The target is a phosphatidylethanolamine-binding protein from Mesorhizobium, or possibly one domain of it: MMFASPAFDNDAVVPRRYTCGGEDVSPPFKWQGAPEGTKSFALTCHDPDAPSGTFFHWAIFDIPSSQLQLAERLPRTETFADGTKQAVNDFGRIGYAGPCPPKGHGIHHYHFRLFALDVDHLDLDKADCRQVQVALQAHILAFTEIVGCFQR

The starting design was a minibinder of 64 residues: MRKKDKVTMIYSYFKGDYYLAFYFDADSKIVKIESKGKKFSKKEIKKQAKKAIKLAKEFQKTLK

In silico complex, binder last:
Amino acid sequence: MMFASPAFDNDAVVPRRYTCGGEDVSPPFKWQGAPEGTKSFALTCHDPDAPSGTFFHWAIFDIPSSQLQLAERLPRTETFADGTKQAVNDFGRIGYAGPCPPKGHGIHHYHFRLFALDVDHLDLDKADCRQVQVALQAHILAFTEIVGCFQR
Amino acid sequence: MRKKDKVTMIYSYFKGDYYLAFYFDADSKIVKIESKGKKFSKKEIKKQAKKAIKLAKEFQKTLK
Repeated sequence: MMFASPAFDNDAVVPRRYTCGGEDVSPPFKWQGAPEGTKSFALTCHDPDAPSGTFFHWAIFDIPSSQLQLAERLPRTETFADGTKQAVNDFGRIGYAGPCPPKGHGIHHYHFRLFALDVDHLDLDKADCRQVQVALQAHILAFTEIVGCFQR
Repeated sequence: MRKKDKVTMIYSYFKGDYYLAFYFDADSKIVKIESKGKKFSKKEIKKQAKKAIKLAKEFQKTLK
């Protein structure tokens, strides 16, 4: 399964537009070549370097298997018209919240992980990112990631 | 990574809890190969690399 962001390379700095220092909107992603039997996709973003431990910035799931990309600046809604859903992030908001590391704390690494799943739905409502992460584990057909860096 | 290869795309091949990943630069060249858990045979790696290179060339055009 091929995975990329049109906006930044792996291990590159996340553009300010997608961080708390800018518009704080979701980055774009594209993928292709998911395994046979894929019925949905999920994408998560987490920061393992946060002072409080692993911090979840985003979980978007129930993405239809016909959908092979996410545009930037997705709305902060729980449910999309195509059945795609977003969880509550660790800031307490639905959808994406960008890198916002404490000033002077050093470089944080933001793991954007794409999952191909063997189910069309995770059957979650009003879930947080950790609940999504737990629910998808038994359904993973493939997984890949891109890491973005940011510091203030 | 100052002047090390930029990675624009990552191809993954995943089987159970094991994966094989190919990291591609902007010229669709493999710059890193990574695996976790299972040791993949040299033959399987070559097979997946051929698939990954073909897909990378087509996919690179869609990123612009």

All structures and binding effects described here were calculated, and none was measured.

The site lay mainly on the target's strands, around Met1 to Ala4, Lys30 to Gln32, and Ala142 and Phe143. The binder's first strand ran along the target's N-terminus, with backbone hydrogen bonds from binder Ile10 to target Phe3 and from binder Ser12 to target Met1. Binder Val7, in the preceding loop, made another to target Asn10. The binder's Met9, Tyr11, Phe24, Leu55 and Phe59 gathered around target Met2, and its helix extended to target Lys30.

The first design carried Tyr19Leu, on the binder's second strand, and was predicted to bind much more tightly than the start. The tyrosine had made no lasting contact with the target, and the leucine only grazed target Phe143. A smaller, wholly nonpolar side chain may fit better beside that ring, although so light a contact does not explain so large a gain. This became the best design so far.

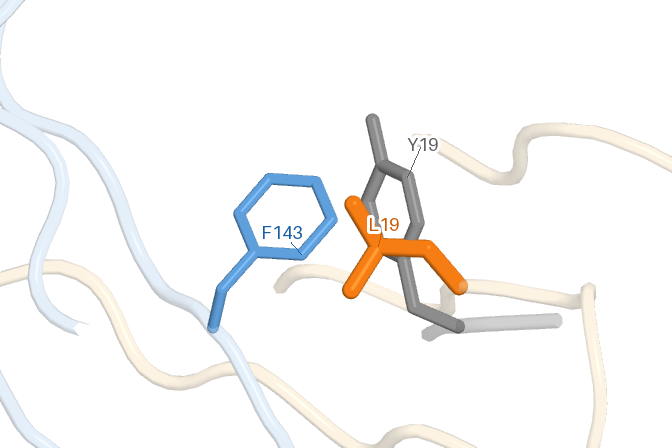
Tyr19Leu beside target Phe143, with the old side chain in gray, the new one in orange and the target's residues in blue. Dashes in these pictures mark polar contacts in a single prediction; the description keeps to bonds found in a majority of the models.

Tyr11Lys, Leu55Arg and Phe59Glu were then introduced together, and predicted affinity fell sharply. No reliable pose was found. All three original residues had rested against target Met2, and binder Phe59 had also covered target Ala4 and Lys30 to Gln32. Burying a charge is costly because it must give up its surrounding water, so charging this hydrophobic cluster probably spoiled it, though no single mutation can be blamed. All three were discarded.

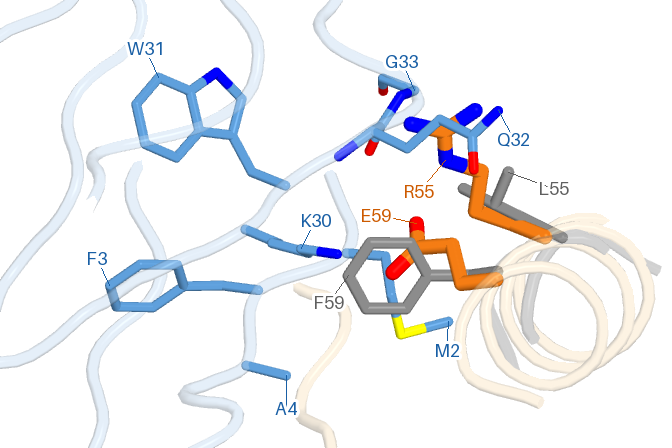
Phe59Glu and Leu55Arg laid onto the earlier pose, near target Met2, Ala4 and Lys30 to Gln32.

With Phe14Met, on the binder's first strand, the modelled interface improved greatly. The phenylalanine had lain against target Ala142 and Phe143, whereas the methionine lay against Ala142 and Ile140. Methionine is hydrophobic but flexible, and it may follow this nonpolar surface more closely than a rigid ring can. Met14 joined Leu19 in the best design so far.

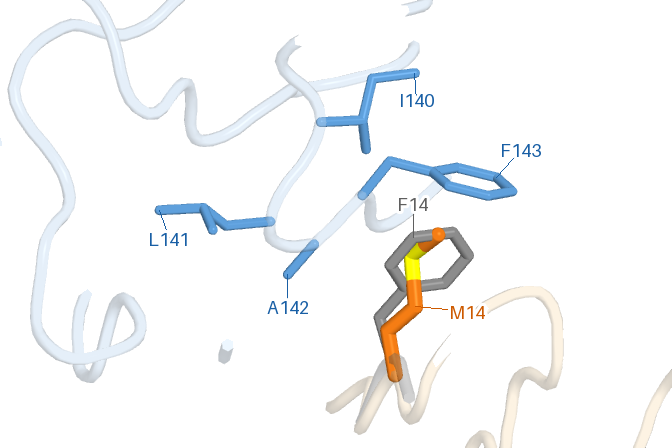
Phe14Met with target Ile140, Leu141, Ala142 and Phe143.

Lys64Arg, at the binder's C-terminus, left predicted affinity about where it was. Neither side chain held a steady contact with the target, and the positive charge was preserved. Elsewhere, binder Met14 picked up a contact with target Phe143, to no evident benefit. The mutation was not kept.

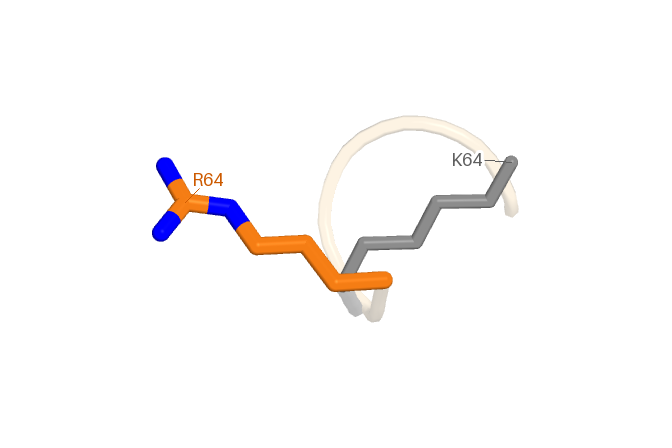
Lys64Arg, with no target residue near enough to be drawn.

The predicted effect of Lys6Arg, in the loop before the binder's first strand, was neutral. The lysine had only brushed target Asp9, while the arginine lay against it and formed a salt bridge. Charge pairs at the edge of an interface often yield little, since water already solvates both partners well, and that may have applied here. Lys6 stayed.

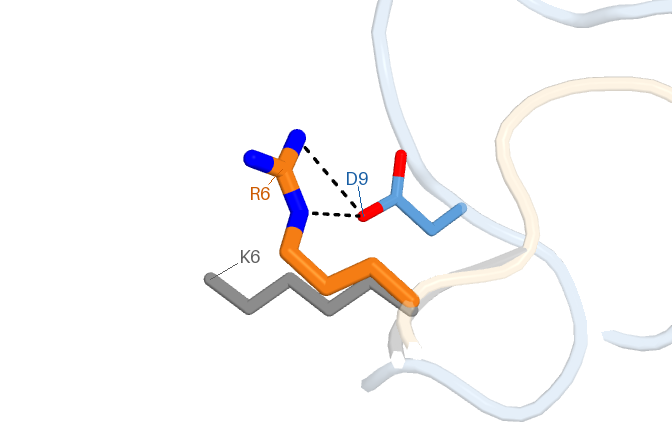
Lys6Arg and target Asp9.

Thr8Asn, on the binder's first strand, was level with the best design so far by the score. Threonine had made glancing contact with target Ala4 and Asp9, and asparagine added an equally faint touch on target Ser5. One small polar residue had replaced another without engaging the target firmly, and the change was set aside.

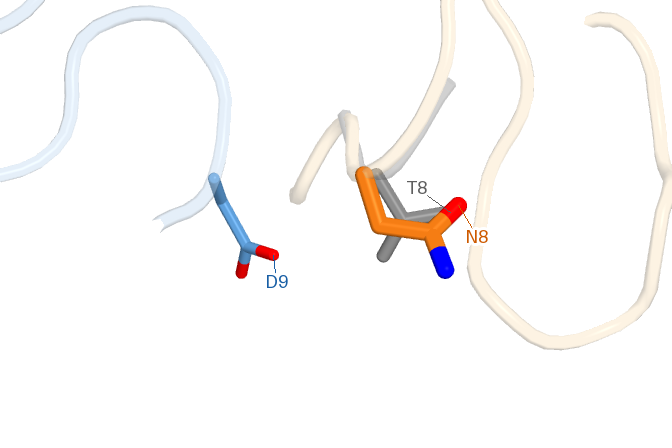
Thr8Asn near target Asp9.

Leu19Tyr returned the original residue to the binder's second strand, and the design was predicted to bind much more weakly. By now the leucine sat against target Phe143, but so did the tyrosine, and binder Met14 gained a contact with that ring as well. The contacts therefore do not account for the loss. Still, the comparison had favored leucine with either phenylalanine or methionine at binder position 14, which suggests that tyrosine's bulk or hydroxyl suited this spot poorly. Leu19 was retained.

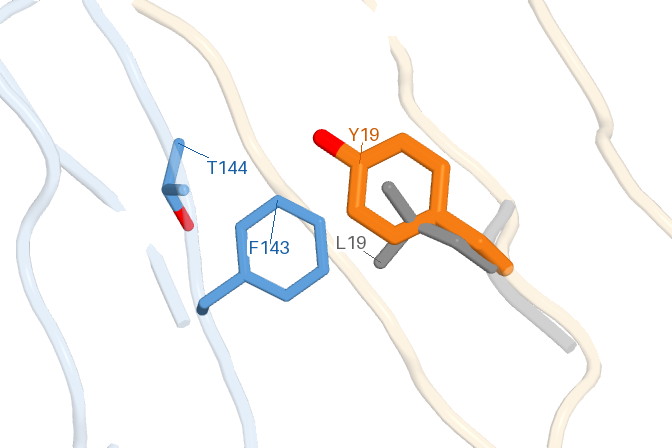
Leu19Tyr beside target Phe143 and Thr144.

A design combining Lys6Gln, Val7Arg and Leu19Tyr was inferior by the score. The binder took up a different pose, in which Gln6 and Arg7 had no steady partners and the backbone hydrogen bond from position 7 to target Asn10 was gone. Binder Tyr19 lay against target Met2 and hydrogen-bonded to the backbone of target Met1, away from Phe143. Since the tyrosine had been unfavorable alone, the loop mutations could not be judged separately. None was adopted.

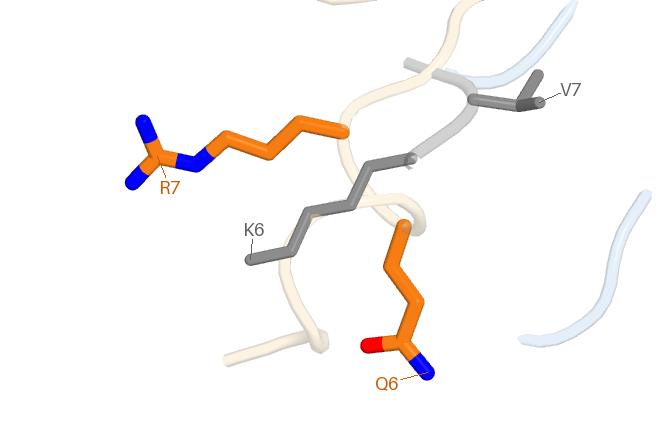
Val7Arg and Lys6Gln, with the old binder laid onto the new pose and no target residue close enough to be drawn.

When Val7Trp, Leu55Ile and Leu63Phe were made together, the modelled interface deteriorated badly, and the binder could not be placed with confidence. Binder Val7 had sat against target Asn10, Leu55 against target Met2 and Gln32, and Leu63 against target Ala4 and Lys30. The replacements were all hydrophobic, so shape is a plausible cause: the rings need more room, and isoleucine branches closer to the helix backbone than leucine does. Their separate effects remained unknown, and the set was dropped.

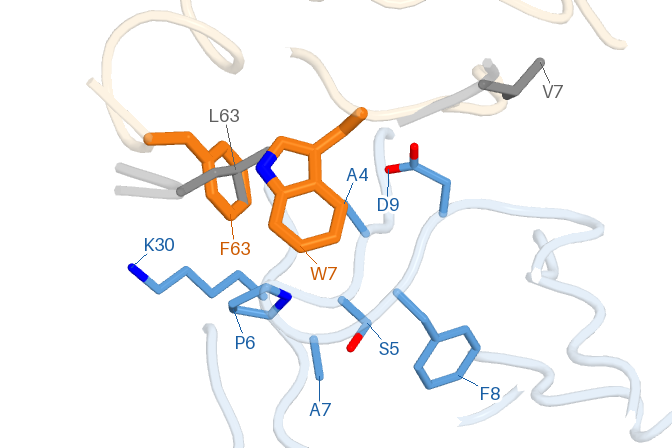
Leu63Phe and Val7Trp near target Ala4 to Asp9 and Lys30.

Ser12Phe, on the binder's first strand, made no appreciable difference to predicted affinity. The serine had hydrogen-bonded to target Thr144 and to the backbone of target Phe143. Phenylalanine gave up those bonds but spread over target Phe143, Thr144 and Glu145, while keeping the backbone pairing with target Met1. Binder Met14 also reached target Phe143, and binder Phe59 reached target Phe3. The added packing may have paid for the lost hydrogen bonds, but with no net gain, Ser12 remained.

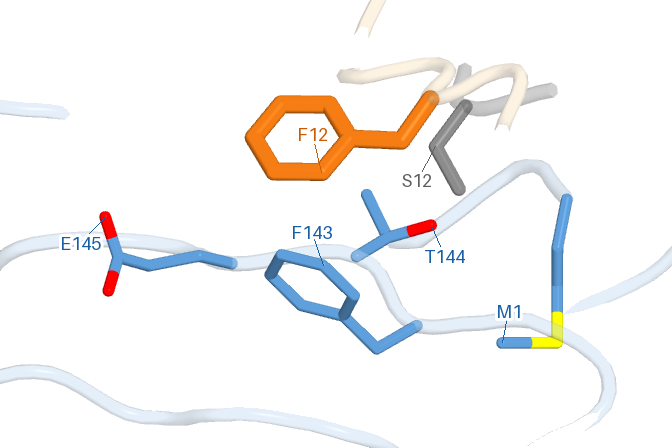
Ser12Phe with target Met1, Phe143, Thr144 and Glu145.

Ser12Thr was predicted to bind about as tightly as the best design so far. Threonine also carries a hydroxyl, and it reproduced the serine's hydrogen bonds to target Met1, Phe143 and Thr144. Its extra methyl group was accommodated without finding a new partner, and the mutation was not carried forward.

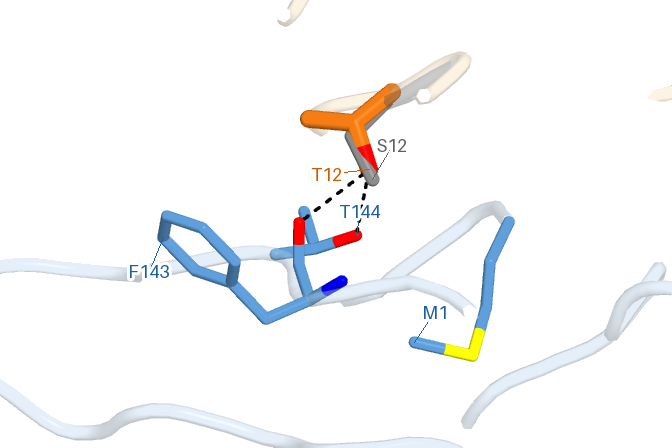
Ser12Thr with target Met1, Phe143 and Thr144.

After Ile10Val, in the same binder strand, the modelled interface was essentially unchanged. Both residues paired through the backbone with target Phe3 and lay against target Asn10 and Thr144. Both also branch at the beta carbon, a shape that favors strands, so valine could apparently do the same job with one carbon fewer. Ile10 was left in place.

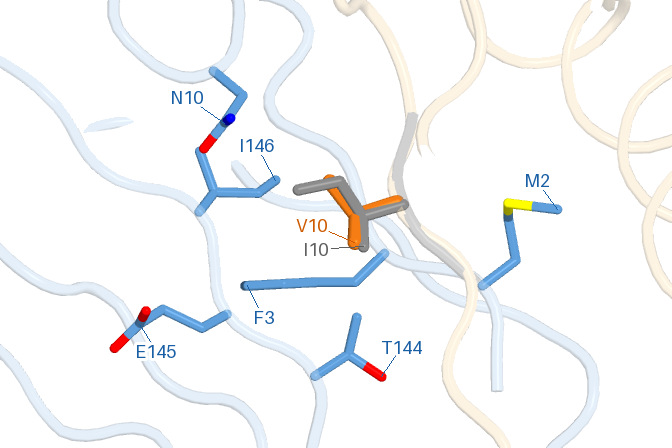
Ile10Val among target Phe3, Asn10, Thr144 and Ile146.

Asp25Asn, Ser28Ala and Lys64Arg were tried as a group, and predicted affinity rose. All three lay in loop regions of the binder, with no steady target contact before or after. Elsewhere, binder Phe59 gained a contact with target Phe3, and binder Met9 drew back from target Met2. These shifts do not clearly explain the gain, which may have come indirectly from the binder's loop shape or charge. Lys64Arg had been neutral alone, but the contribution of each mutation within the group was unresolved. All three entered the best design so far.

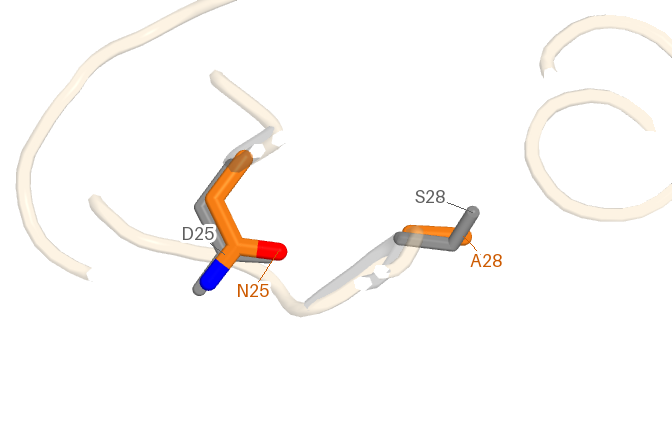
Asp25Asn and Ser28Ala, with no target residue near enough to be drawn.

For Ser12Lys, the predicted effect was strongly negative. Lysine kept the backbone pairing with target Met1 and still touched target Thr144, but lost the serine's hydrogen bonds to target Phe143 and Thr144. Phenylalanine had lost the same bonds without penalty, so their absence was probably only part of the cause. Lysine lacked the ring's broader packing and brought a charge that formed no salt bridge, even with target Glu145 nearby. The serine was kept.

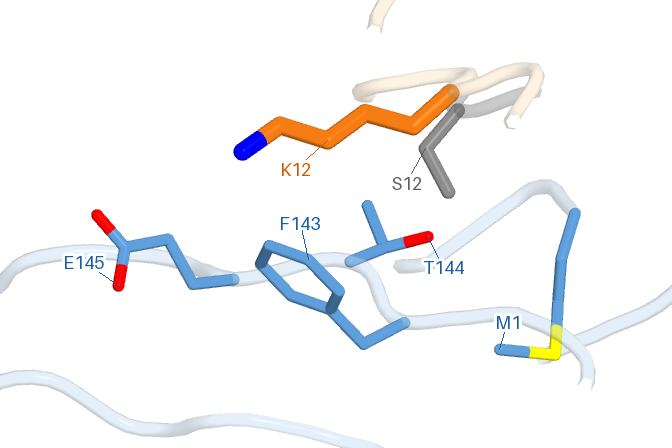
Ser12Lys with target Met1, Phe143, Thr144 and Glu145.

The combination of Met9Ile, Leu19Met and Thr62Ser was far inferior by the score, and gave no trustworthy pose. Binder Met9 had lightly touched target Met2 to Ala4, Leu19 had rested on target Phe143, and Thr62 had made a backbone hydrogen bond to target Lys30. Each exchange looks conservative, yet each alters branching and could disturb packing within the binder or against the target. Position 19 had already proved sensitive, but this design did not isolate it. The mutations were rejected.

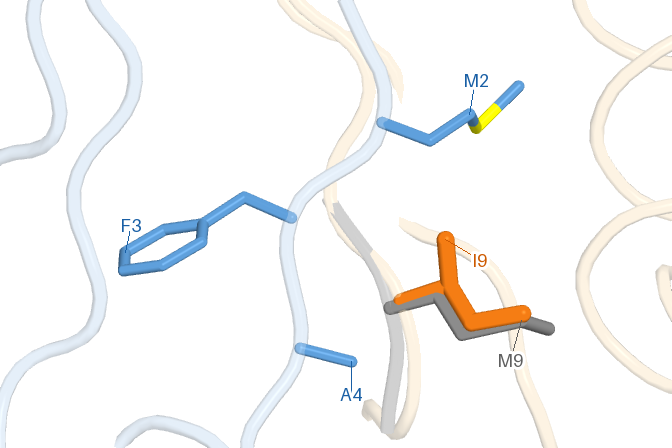
Met9Ile beside target Met2, Phe3 and Ala4.

With Val7Glu, Ala52Leu and Leu63Glu, the binder was predicted to bind far more weakly, and its position on the target became uncertain. The glutamates put charges where nonpolar side chains had met target Asn10, Ala4 and Lys30. The leucine added bulk at a helix position that had just reached target Met2. Lost packing, crowding or both could have been responsible, and the best design so far was unchanged.

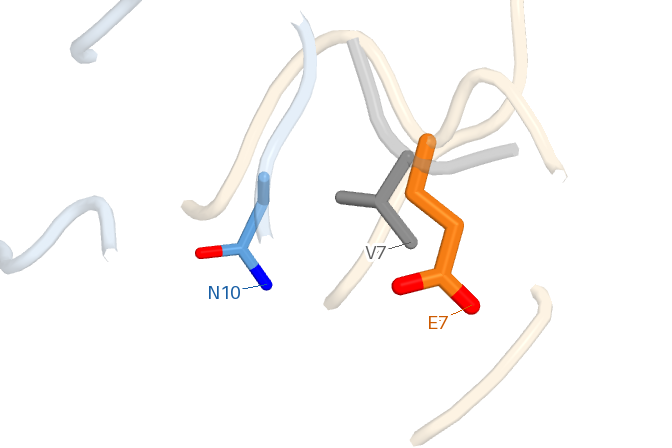
Val7Glu laid onto the earlier pose, next to target Asn10.

Phe24Pro, on the binder's second strand, caused a steep fall in predicted affinity, and no dependable pose emerged. The phenylalanine had been part of the cluster around target Met2. Proline removes that ring, lacks a backbone NH and restricts the chain to angles that suit most strand positions poorly. It may therefore have damaged the binder's sheet as well as the contact. Phe24 was preserved.

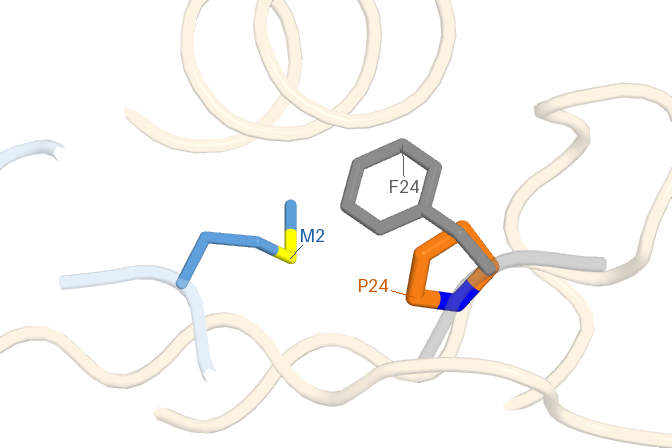
Phe24Pro and target Met2.

Thr62Gln, in the binder's helix, had little predicted effect. The backbone hydrogen bond to target Lys30 survived, and the longer side chain added a hydrogen bond to target Gln32, while binder Phe59 lost its contact with target Phe3. The new bond may have been worth little more than the bonds to water it replaced, or the two changes may have cancelled. Thr62 stayed.

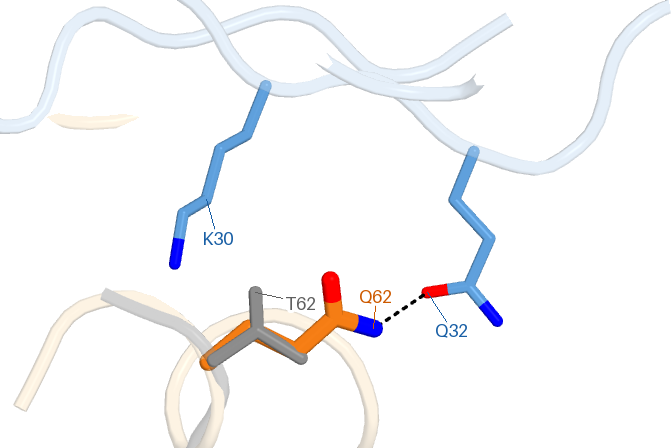
Thr62Gln with target Lys30 and Gln32.

With Ile10Met, the modelled interface deteriorated. The backbone pairing with target Phe3 and the contact with target Asn10 persisted, but methionine lost the isoleucine's packing against target Thr144 and Ile146. Because valine had been tolerated, this position appeared to prefer a compact, beta-branched side chain to a long, flexible one. The mutation was not taken up.

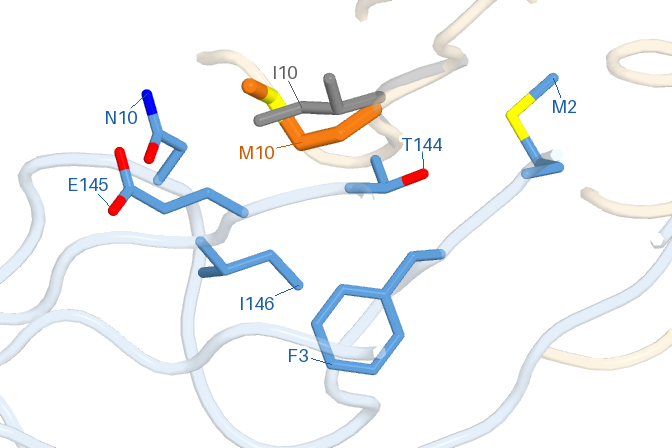
Ile10Met among target Phe3, Asn10, Thr144 and Ile146.

The best design overall carried Phe14Met, Tyr19Leu, Asp25Asn, Ser28Ala and Lys64Arg. It had a confidently modelled interface and was predicted to bind much more tightly than the start.

Its sequence was: MRKKDKVTMIYSYMKGDYLLAFYFNADAKIVKIESKGKKFSKKEIKKQAKKAIKLAKEFQKTLR

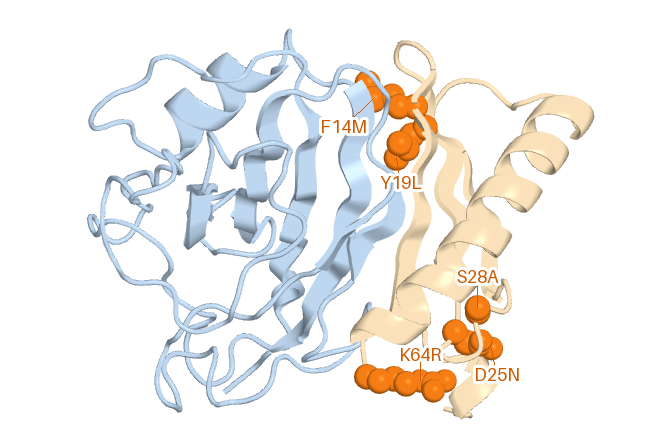
The whole final complex, with the target in pale blue, the binder in pale orange and the side chains that differ from the start as orange spheres.

For this target, the predictions favor a binder strand that pairs with the exposed N-terminal backbone, through binder positions 10 and 12 to target Phe3 and Met1, with binder Val7 holding target Asn10. Position 10 does best with a beta-branched hydrophobic residue, isoleucine or valine. Position 12 accepts a small hydroxyl side chain that bonds to target Phe143 and Thr144, or a phenylalanine that covers them. The largest predicted gains came on the nonpolar surface of target Ile140, Ala142 and Phe143, where methionine at binder position 14 and leucine at 19 surpassed the original aromatic residues.

The favored designs also surround target Met2 with binder Tyr11, Phe24, Leu55 and Phe59, and continue along the helix with Thr62 and Leu63 at target Lys30, although the evidence for most of these comes from combined mutations. Extra polar contacts at the rim, to target Asp9 or Gln32, brought no predicted advantage. The predictions argue against methionine at binder position 10, lysine at 12, tyrosine at 19 and proline at 24, and, less specifically, against adding several charges or bulky side chains where the binder's hydrophobic residues already fit.